# Substitutions in a minibinder against an MDMPI C-terminal domain-containing protein

The target is an MDMPI C-terminal domain-containing protein from Actinomycetes.

Target sequence: MLNEAVVHGFDAANAADRPADLDADIAAALISNHLAMLTSPTWEMQRPASAHAIRGTGQTLQWLATDTADDAGAWFVEQRPDGATWQPTTQQADVTVTGPARSLLLTLTRRLPLTDREATDISVDGDTDLAQHWLDNTAHVSG

Starting binder: SAERILRELAELLLEYARFFLEQFAPRFPENRNGGGGSPDTDEEFEEYLSDFVEFFKNLVQIFLRLWRRIRERD

Co-folded model of the target and the binder:
Amino acid sequence: MLNEAVVHGFDAANAADRPADLDADIAAALISNHLAMLTSPTWEMQRPASAHAIRGTGQTLQWLATDTADDAGAWFVEQRPDGATWQPTTQQADVTVTGPARSLLLTLTRRLPLTDREATDISVDGDTDLAQHWLDNTAHVSG
Amino acid sequence: SAERILRELAELLLEYARFFLEQFAPRFPENRNGGGGSPDTDEEFEEYLSDFVEFFKNLVQIFLRLWRRIRERD
């Protein structure tokens, strides 16, 4: 049964004193796919107000997973005048949002608030309002 | 918990599927509500379709990896 398999996987992680970030590489892949959608011509066509809202004059956002290997969990976003872009790199940014990949995914998709107790394993350094602006304008693709 | 995470991912998948269906409604038999920002030309439609096909292909591969990972831990 699917539910039983999920429960057993969770029990194994707890028994090894490991957090449920065993899915970190999966979460990171989902984050990359999500960002690819949000920066695509398709998104701009279908959600022009949202796409325009995440343009800027070069503001930068770094999303950084704490539980992935190498740069697999790094997303450097730039809000350019002609559209938002992202790269799988770590760079100094106007705001850096750091946490487990699972938590970053849920935050980026507005399943968890940036500053709520349930997102307390997320650390925000820099321009928090910039990060919130991104989330306010991108969290729901079916908007 | 893992069950909560799977529920949240399923909801995310459904959100993406709804987005896809809304964008194709004017071009397919279920012409539901007309979508704002629908593609205007055949070239725009082909690019739009290609983007969605690639996005959902990648998404399916990611969820298949997740499913296999869960099975391996059982």
């Amino acid at each position: 049964m699917l539910n039983e398999a999920v429960v057993h996987g969770f029990d194994a992680a707890n028994a090894a004193d490991r957090p449920a970030d065993l899915d970190a590489d999966i979460a990171a892949a989902l984050i990359s796919n999500h960002l690819a959608m949000l920066t695509s011509p398709t998104w701009e066509m279908q959600r022009p107000a949202s796409a325009h809202a995440i343009r800027g004059t070069g503001q930068t956002l770094q999303w950084l997973a704490t539980d992935t290997a190498d740069d697999a969990g790094a997303w450097f976003v730039e809000q350019r005048p002609d559209g938002a872009t992202w790269q799988p790199t770590t760079q100094q940014a106007d705001v850096t949002v750091t946490g487990p990949a699972r938590s970053l995914l849920l935050t980026l998709t507005r399943r968890l608030p940036l500053t709520d107790r349930e997102a307390t394993d997320i650390s925000v350094d820099g321009d928090t309002d910039l990060a919130q602006h991104w989330l306010d304008n991108t969290a729901h693709v079916s908007g | 918990s893992a069950e909560r995470i799977l529920r949240e991912l399923a909801e995310l998948l459904l959100e993406y599927a709804r987005f896809f269906l809304e964008q194709f409604a004017p071009r397919f038999p279920e012409n539901r509500n007309g979508g704002g920002g629908s593609p205007d030309t055949d070239e725009e439609f082909e690019e739009y379709l290609s983007d969605f096909v690639e996005f959902f292909k990648n998404l399916v591969q990611i969820f298949l990896r997740l499913w296999r990972r869960i099975r391996e831990r059982d």

All structures and changes in binding described here come from a model's assessment of each variant's interface, and none is measured.

## 1. L12→V

The candidate carries L12→V in the binder's first helix, and the predicted effect is negative. The leucine rests against target T109, but with valine the model cannot place the binder with confidence. A shorter, β-branched residue may fill the space poorly or suit the helix less well, though there is no reliable pose to check this against. L12 stays.

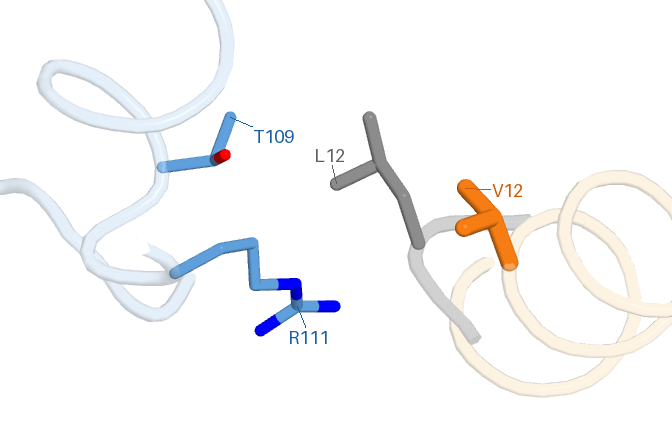
L12→V near target T109 and R111, with the variant laid onto the earlier pose, the old side chain gray, the new one orange and target residues blue. Each close-up shows one of several predicted models, with close polar atoms joined by dashes; the discussion ignores those that don't recur across predictions.

## 2. E8→F

With E8→F, also in helix 1, the binder is more likely to bind, by the model. The glutamate only grazes target L106 and R111. Phenylalanine settles against both and reaches P19 and L105 too, while binder R69 picks up target I26. This patch is largely nonpolar, so a ring probably covers it better than a carboxylate can. The candidate becomes the running best.

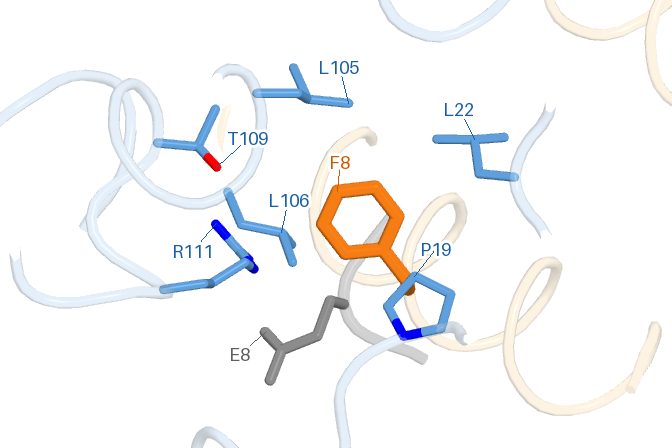
E8→F among target P19, L22, L105, L106, T109 and R111.

## 3. I5→T and Q23→L

Pairing I5→T with Q23→L, at opposite ends of helix 1, has a positive predicted effect. The smaller threonine keeps the isoleucine's contacts with target P19 and L22 and gives up D21. Q23 skims target Q46, and L23 is similarly peripheral, brushing M45 and Q46.

Elsewhere, binder F19 gains a backbone hydrogen bond to target Q46, and the binder's loop at G37 forms a backbone-to-backbone bond with target M45. Better seating here could explain the gain, but neither substitution can be credited alone. Both are carried forward.

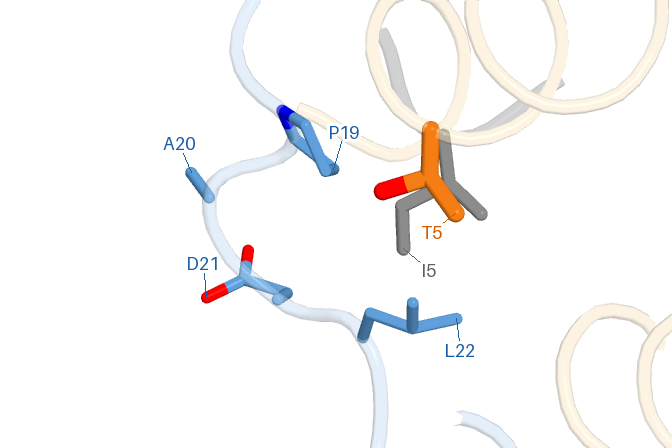
I5→T beside target P19, A20, D21 and L22.

## 4. D51→F

The predicted effect of D51→F, in helix 3, is positive. Aspartate hydrogen-bonds to target T42, whereas phenylalanine lies across M37, S40 and T42. Binder F19 now reaches T42 as well, although binder F55 loses its backbone hydrogen bond to target N33. Extending the aromatic cover around the target's methionine seems to be worth more than the lost polar bonds. F51 joins the running best.

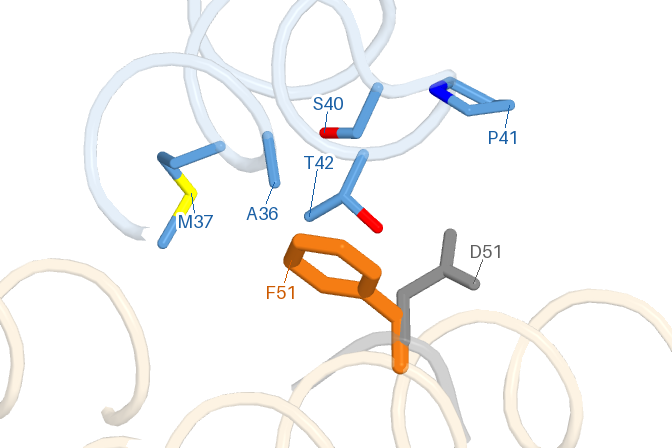
D51→F with target A36, M37, S40, P41 and T42.

## 5. F19→L

F19→L, in helix 1, leaves predicted binding about the same. Phenylalanine contacts target M37, T42, W43, Q46, R47 and V141. Leucine lets go of T42 and V141 but holds the rest, including the backbone hydrogen bond to Q46. Binder E15 picks up target V141, and binder L12 slips off target T109. A sizeable aliphatic group apparently serves here about as well as a ring. The running best keeps F19.

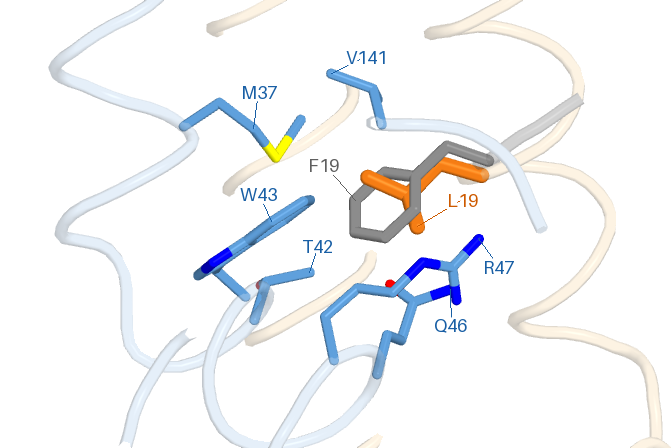
F19→L among target M37, T42, W43, Q46, R47 and V141.

## 6. F51→Y

By the model, F51→Y makes the binder less likely to bind. Where phenylalanine sits snugly against target M37, S40 and T42, tyrosine only brushes the latter two. Binder F19 also loses target T42, and the return of binder F55's backbone bond to target N33 does not compensate. The added hydroxyl may be hard to accommodate, displacing the ring from the methionine. F51 is retained.

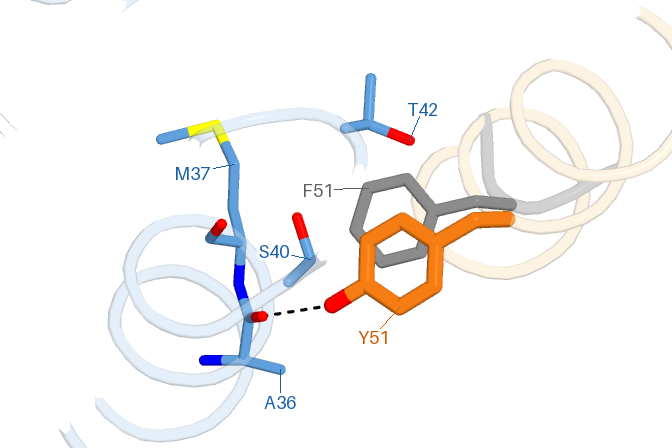
F51→Y next to target A36, M37, S40 and T42.

## 7. N58→F and L66→Y

This candidate combines N58→F and L66→Y in helix 3, and the predicted effect is strongly negative. Locally, both look productive. N58 hardly reaches target N33, while F58 meets A29, L30 and N33. Y66 keeps the leucine's contact with target L22, adds D21 and hydrogen-bonds to the backbone of D23.

Their neighbours shift, however. Binder I62 leaves target A29 and L30 for I26, and binder F51 loses target T42. New contacts from binder Y16 to target M37 and from binder R65 to target D23 do not rescue the design. The added bulk may disturb how helix 3 lies, though the blame cannot be divided. Neither substitution is kept.

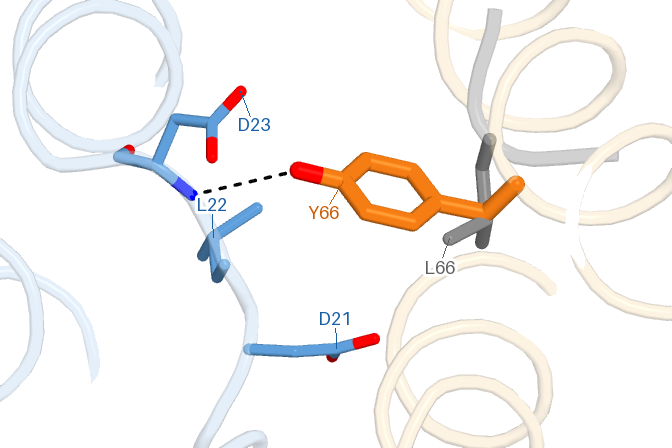
L66→Y near target D21, L22 and D23, with the old binder laid onto the new pose.

## 8. T5→Q and F51→L

Together, T5→Q and F51→L give a negative predicted effect. Glutamine keeps the threonine's contact with target L22, adds D21 and hydrogen-bonds to the backbone of D21 and D23. Binder S1, F8 and L9 gain contacts too. Leucine at 51, however, trades target M37, S40 and T42 for P41. Binder F19 loses target T42 and V141, and binder L12 loses T109.

Loosening around M37 and T42 would echo the tyrosine result, but the glutamine's role is not isolated. Both are dropped.

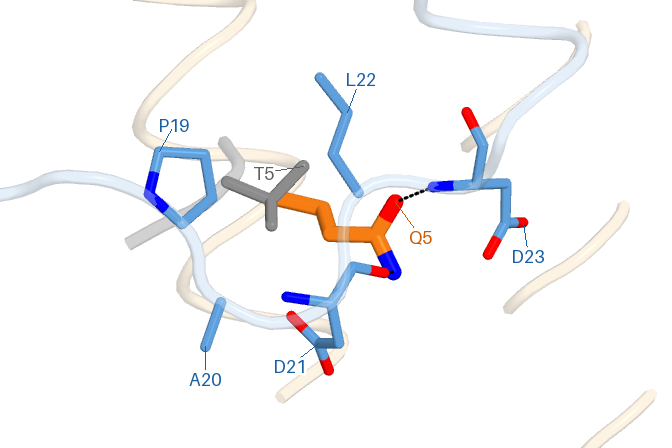
T5→Q alongside target P19, A20, D21, L22 and D23.

## 9. E11→L

The predicted effect of E11→L, in helix 1, is neutral. The glutamate forms a salt bridge with target R111, and leucine finds no lasting partner. That bridge seems dispensable, perhaps because binder E15 engages the same arginine. The running best is unchanged.

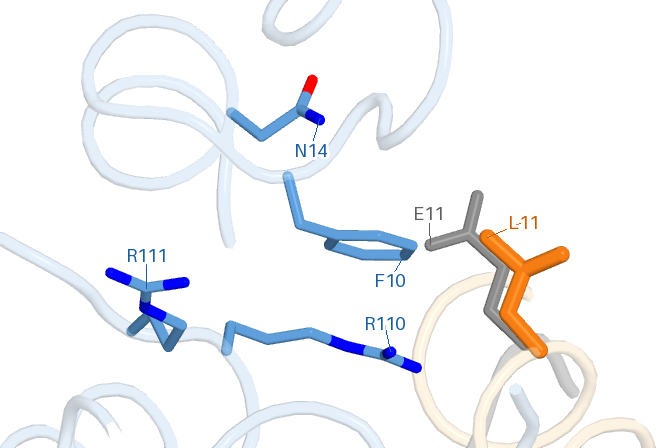
E11→L near target F10, N14, R110 and R111.

## 10. F19→E

A binder carrying F19→E is less likely to bind, by the model. Glutamate keeps the contact with target W43 and the backbone bond to Q46, and adds a salt bridge to R47 and a hydrogen bond to H140. It gives up M37, T42 and V141, while binder Y16 loses target V141 and binder Y48 loses target P41. Since leucine is tolerated, the likely problem is replacing nonpolar cover with a charge that is costly to strip of water. F19 stays.

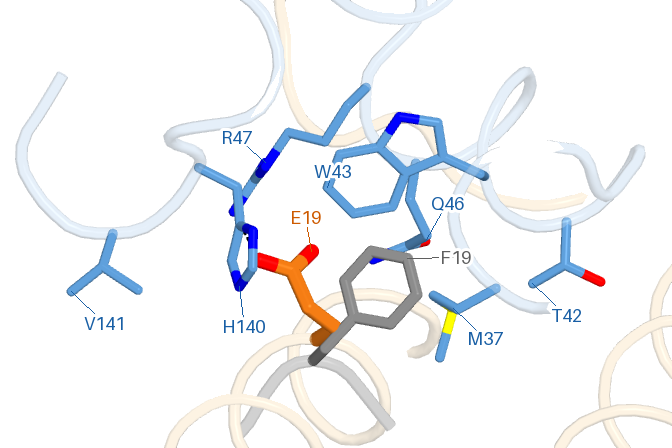
F19→E with target M37, T42, W43, Q46, R47, H140 and V141.

## 11. R18→F

With R18→F in helix 1, the binder is about as likely to bind as the running best, by the model. Arginine leans on target S142, and phenylalanine makes no persistent contact. The position appears peripheral, with no nonpolar patch for a ring to use. The substitution is not adopted.

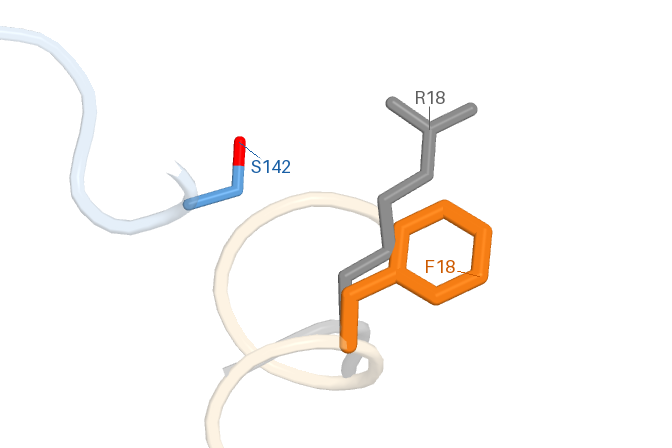
R18→F near target S142.

## 12. F8→G and L59→V

For F8→G in helix 1 with L59→V in helix 3, the predicted effect is negative. Glycine gives up the ring's hold on target P19, L105 and L106 and scarcely meets R111. L59 only grazes target L30 and N33, and valine grazes N33 alone. The binder shifts on the target, and its R65 loses target I26.

Removing the ring is the likelier cause, given the earlier gain from E8→F, and glycine also tends to destabilize helices. The valine may still contribute. Neither is carried forward.

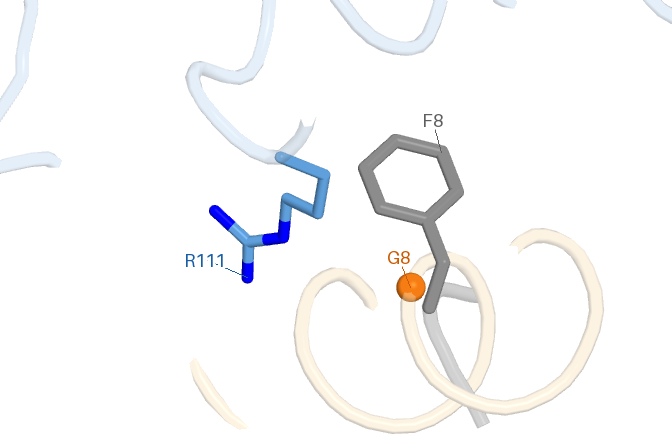
F8→G near target R111, with the old binder laid onto the new pose.

## 13. E15→D and F19→A

The candidate with E15→D and F19→A, both in helix 1, is less likely to bind, by the model. Aspartate preserves the salt bridge to target R111 and adds contacts with V141 and S142. Alanine retains only the backbone bond to Q46, abandoning the surface around target M37 and W43. That lost packing plausibly drives the decline, although the aspartate is not tested alone. The running best stands.

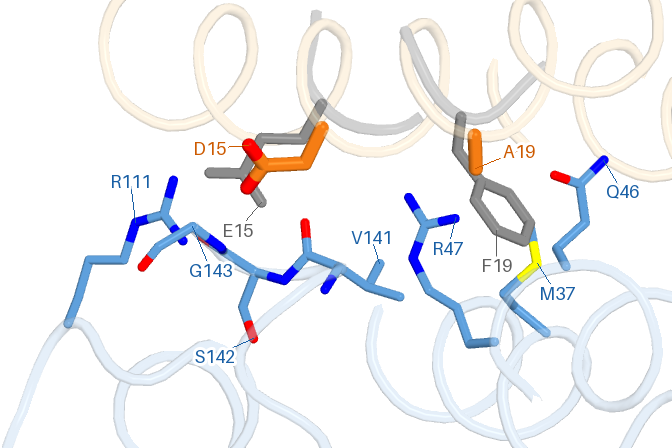
F19→A and E15→D with target M37, Q46, R47, R111, V141, S142 and G143.

## 14. R4→E and F19→L

Combining R4→E with F19→L makes no real predicted difference. Near the start of helix 1, the arginine just skims target D17, R18 and P19, and glutamate skims D17 and R18, so charge seems to matter little there. L19 again preserves most of the ring's contacts, this time including target V141, while binder L12 again loses target T109. The pair is not kept.

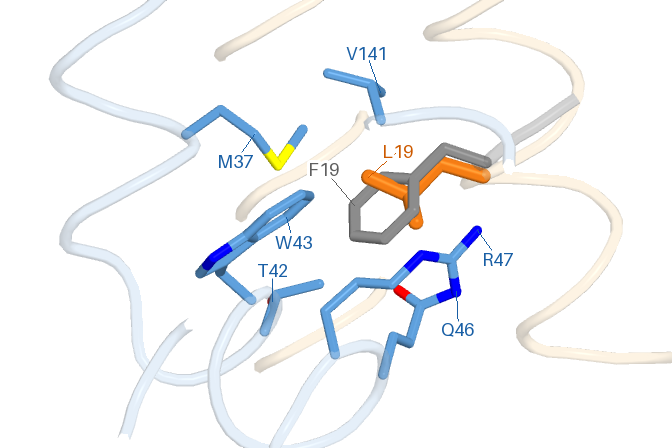
F19→L amid target M37, T42, W43, Q46, R47 and V141.

## 15. R7→E

R7→E, in helix 1, has an essentially neutral predicted effect. Arginine lies against target D17 and forms a salt bridge with it, whereas glutamate has no stable contact. The bridge probably contributes little, as is common for ion pairs exposed to water. R7 remains.

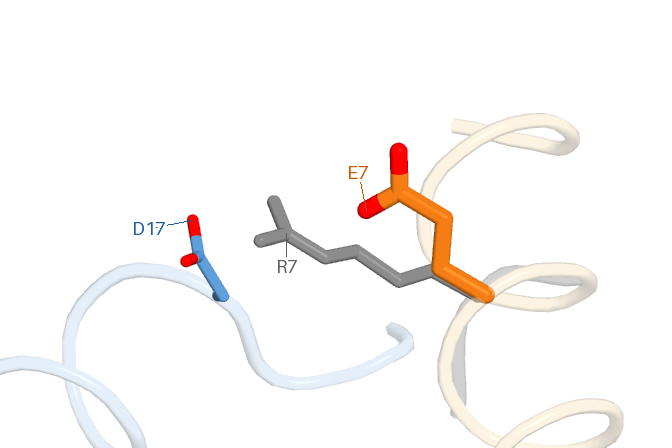
R7→E beside target D17.

## 16. Y16→H and R69→I

With Y16→H in helix 1 and R69→I in helix 3, the binder is far less likely to bind, by the model. Histidine keeps the tyrosine's contact with target V141 but loses its hydrogen bond to H34. Isoleucine touches target D23 and I26 but cannot replace the arginine's salt bridges to D23 and D25. Binder L12 also loses target T109. Polar links vanish in separate parts of the interface, and either loss, or both, could be responsible. The pair is rejected.

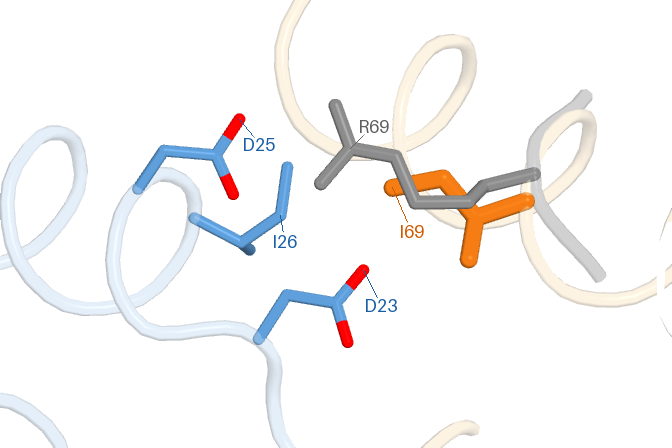
R69→I with target D23, D25 and I26.

## What this target wants from a binder

The best design overall is candidate 4, carrying I5→T, E8→F, Q23→L and D51→F. By the model, it is far more likely to bind than the starting binder, and its interface is predicted with confidence.

Final binder: SAERTLRFLAELLLEYARFFLELFAPRFPENRNGGGGSPDTDEEFEEYLSFFVEFFKNLVQIFLRLWRRIRERD

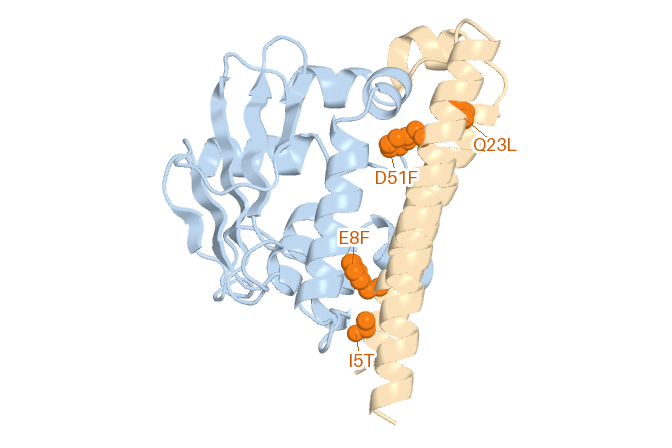
The final complex, with the target pale blue, the binder pale orange and side chains that differ from the start as orange spheres.

The predictions favor nonpolar cover of two target regions. The patch at P19, L105 and L106 suits phenylalanine at binder position 8. The surface around target M37, T42 and W43 suits phenylalanine or leucine at binder 19 and phenylalanine at 51, supported by the binder's Y48, F52 and F55, which are never varied. Glutamate at 19 and tyrosine at 51 fare worse, as do pairs containing alanine at 19, leucine at 51 or glycine at 8. Binder position 12 prefers leucine to valine, although its contact with target T109 can lapse without a predicted cost.

Among polar contacts, the predictions favor keeping binder Y16 against target H34 and binder R69 against target D23 and D25, with the caveat that they are only changed together. Binder positions 4, 7, 11 and 18 tolerate the substitutions tried, even where a salt bridge is lost. Enlarging 58 and 66 together is best avoided, since new local contacts seem to be worth little when they displace the packing that already seats the helix.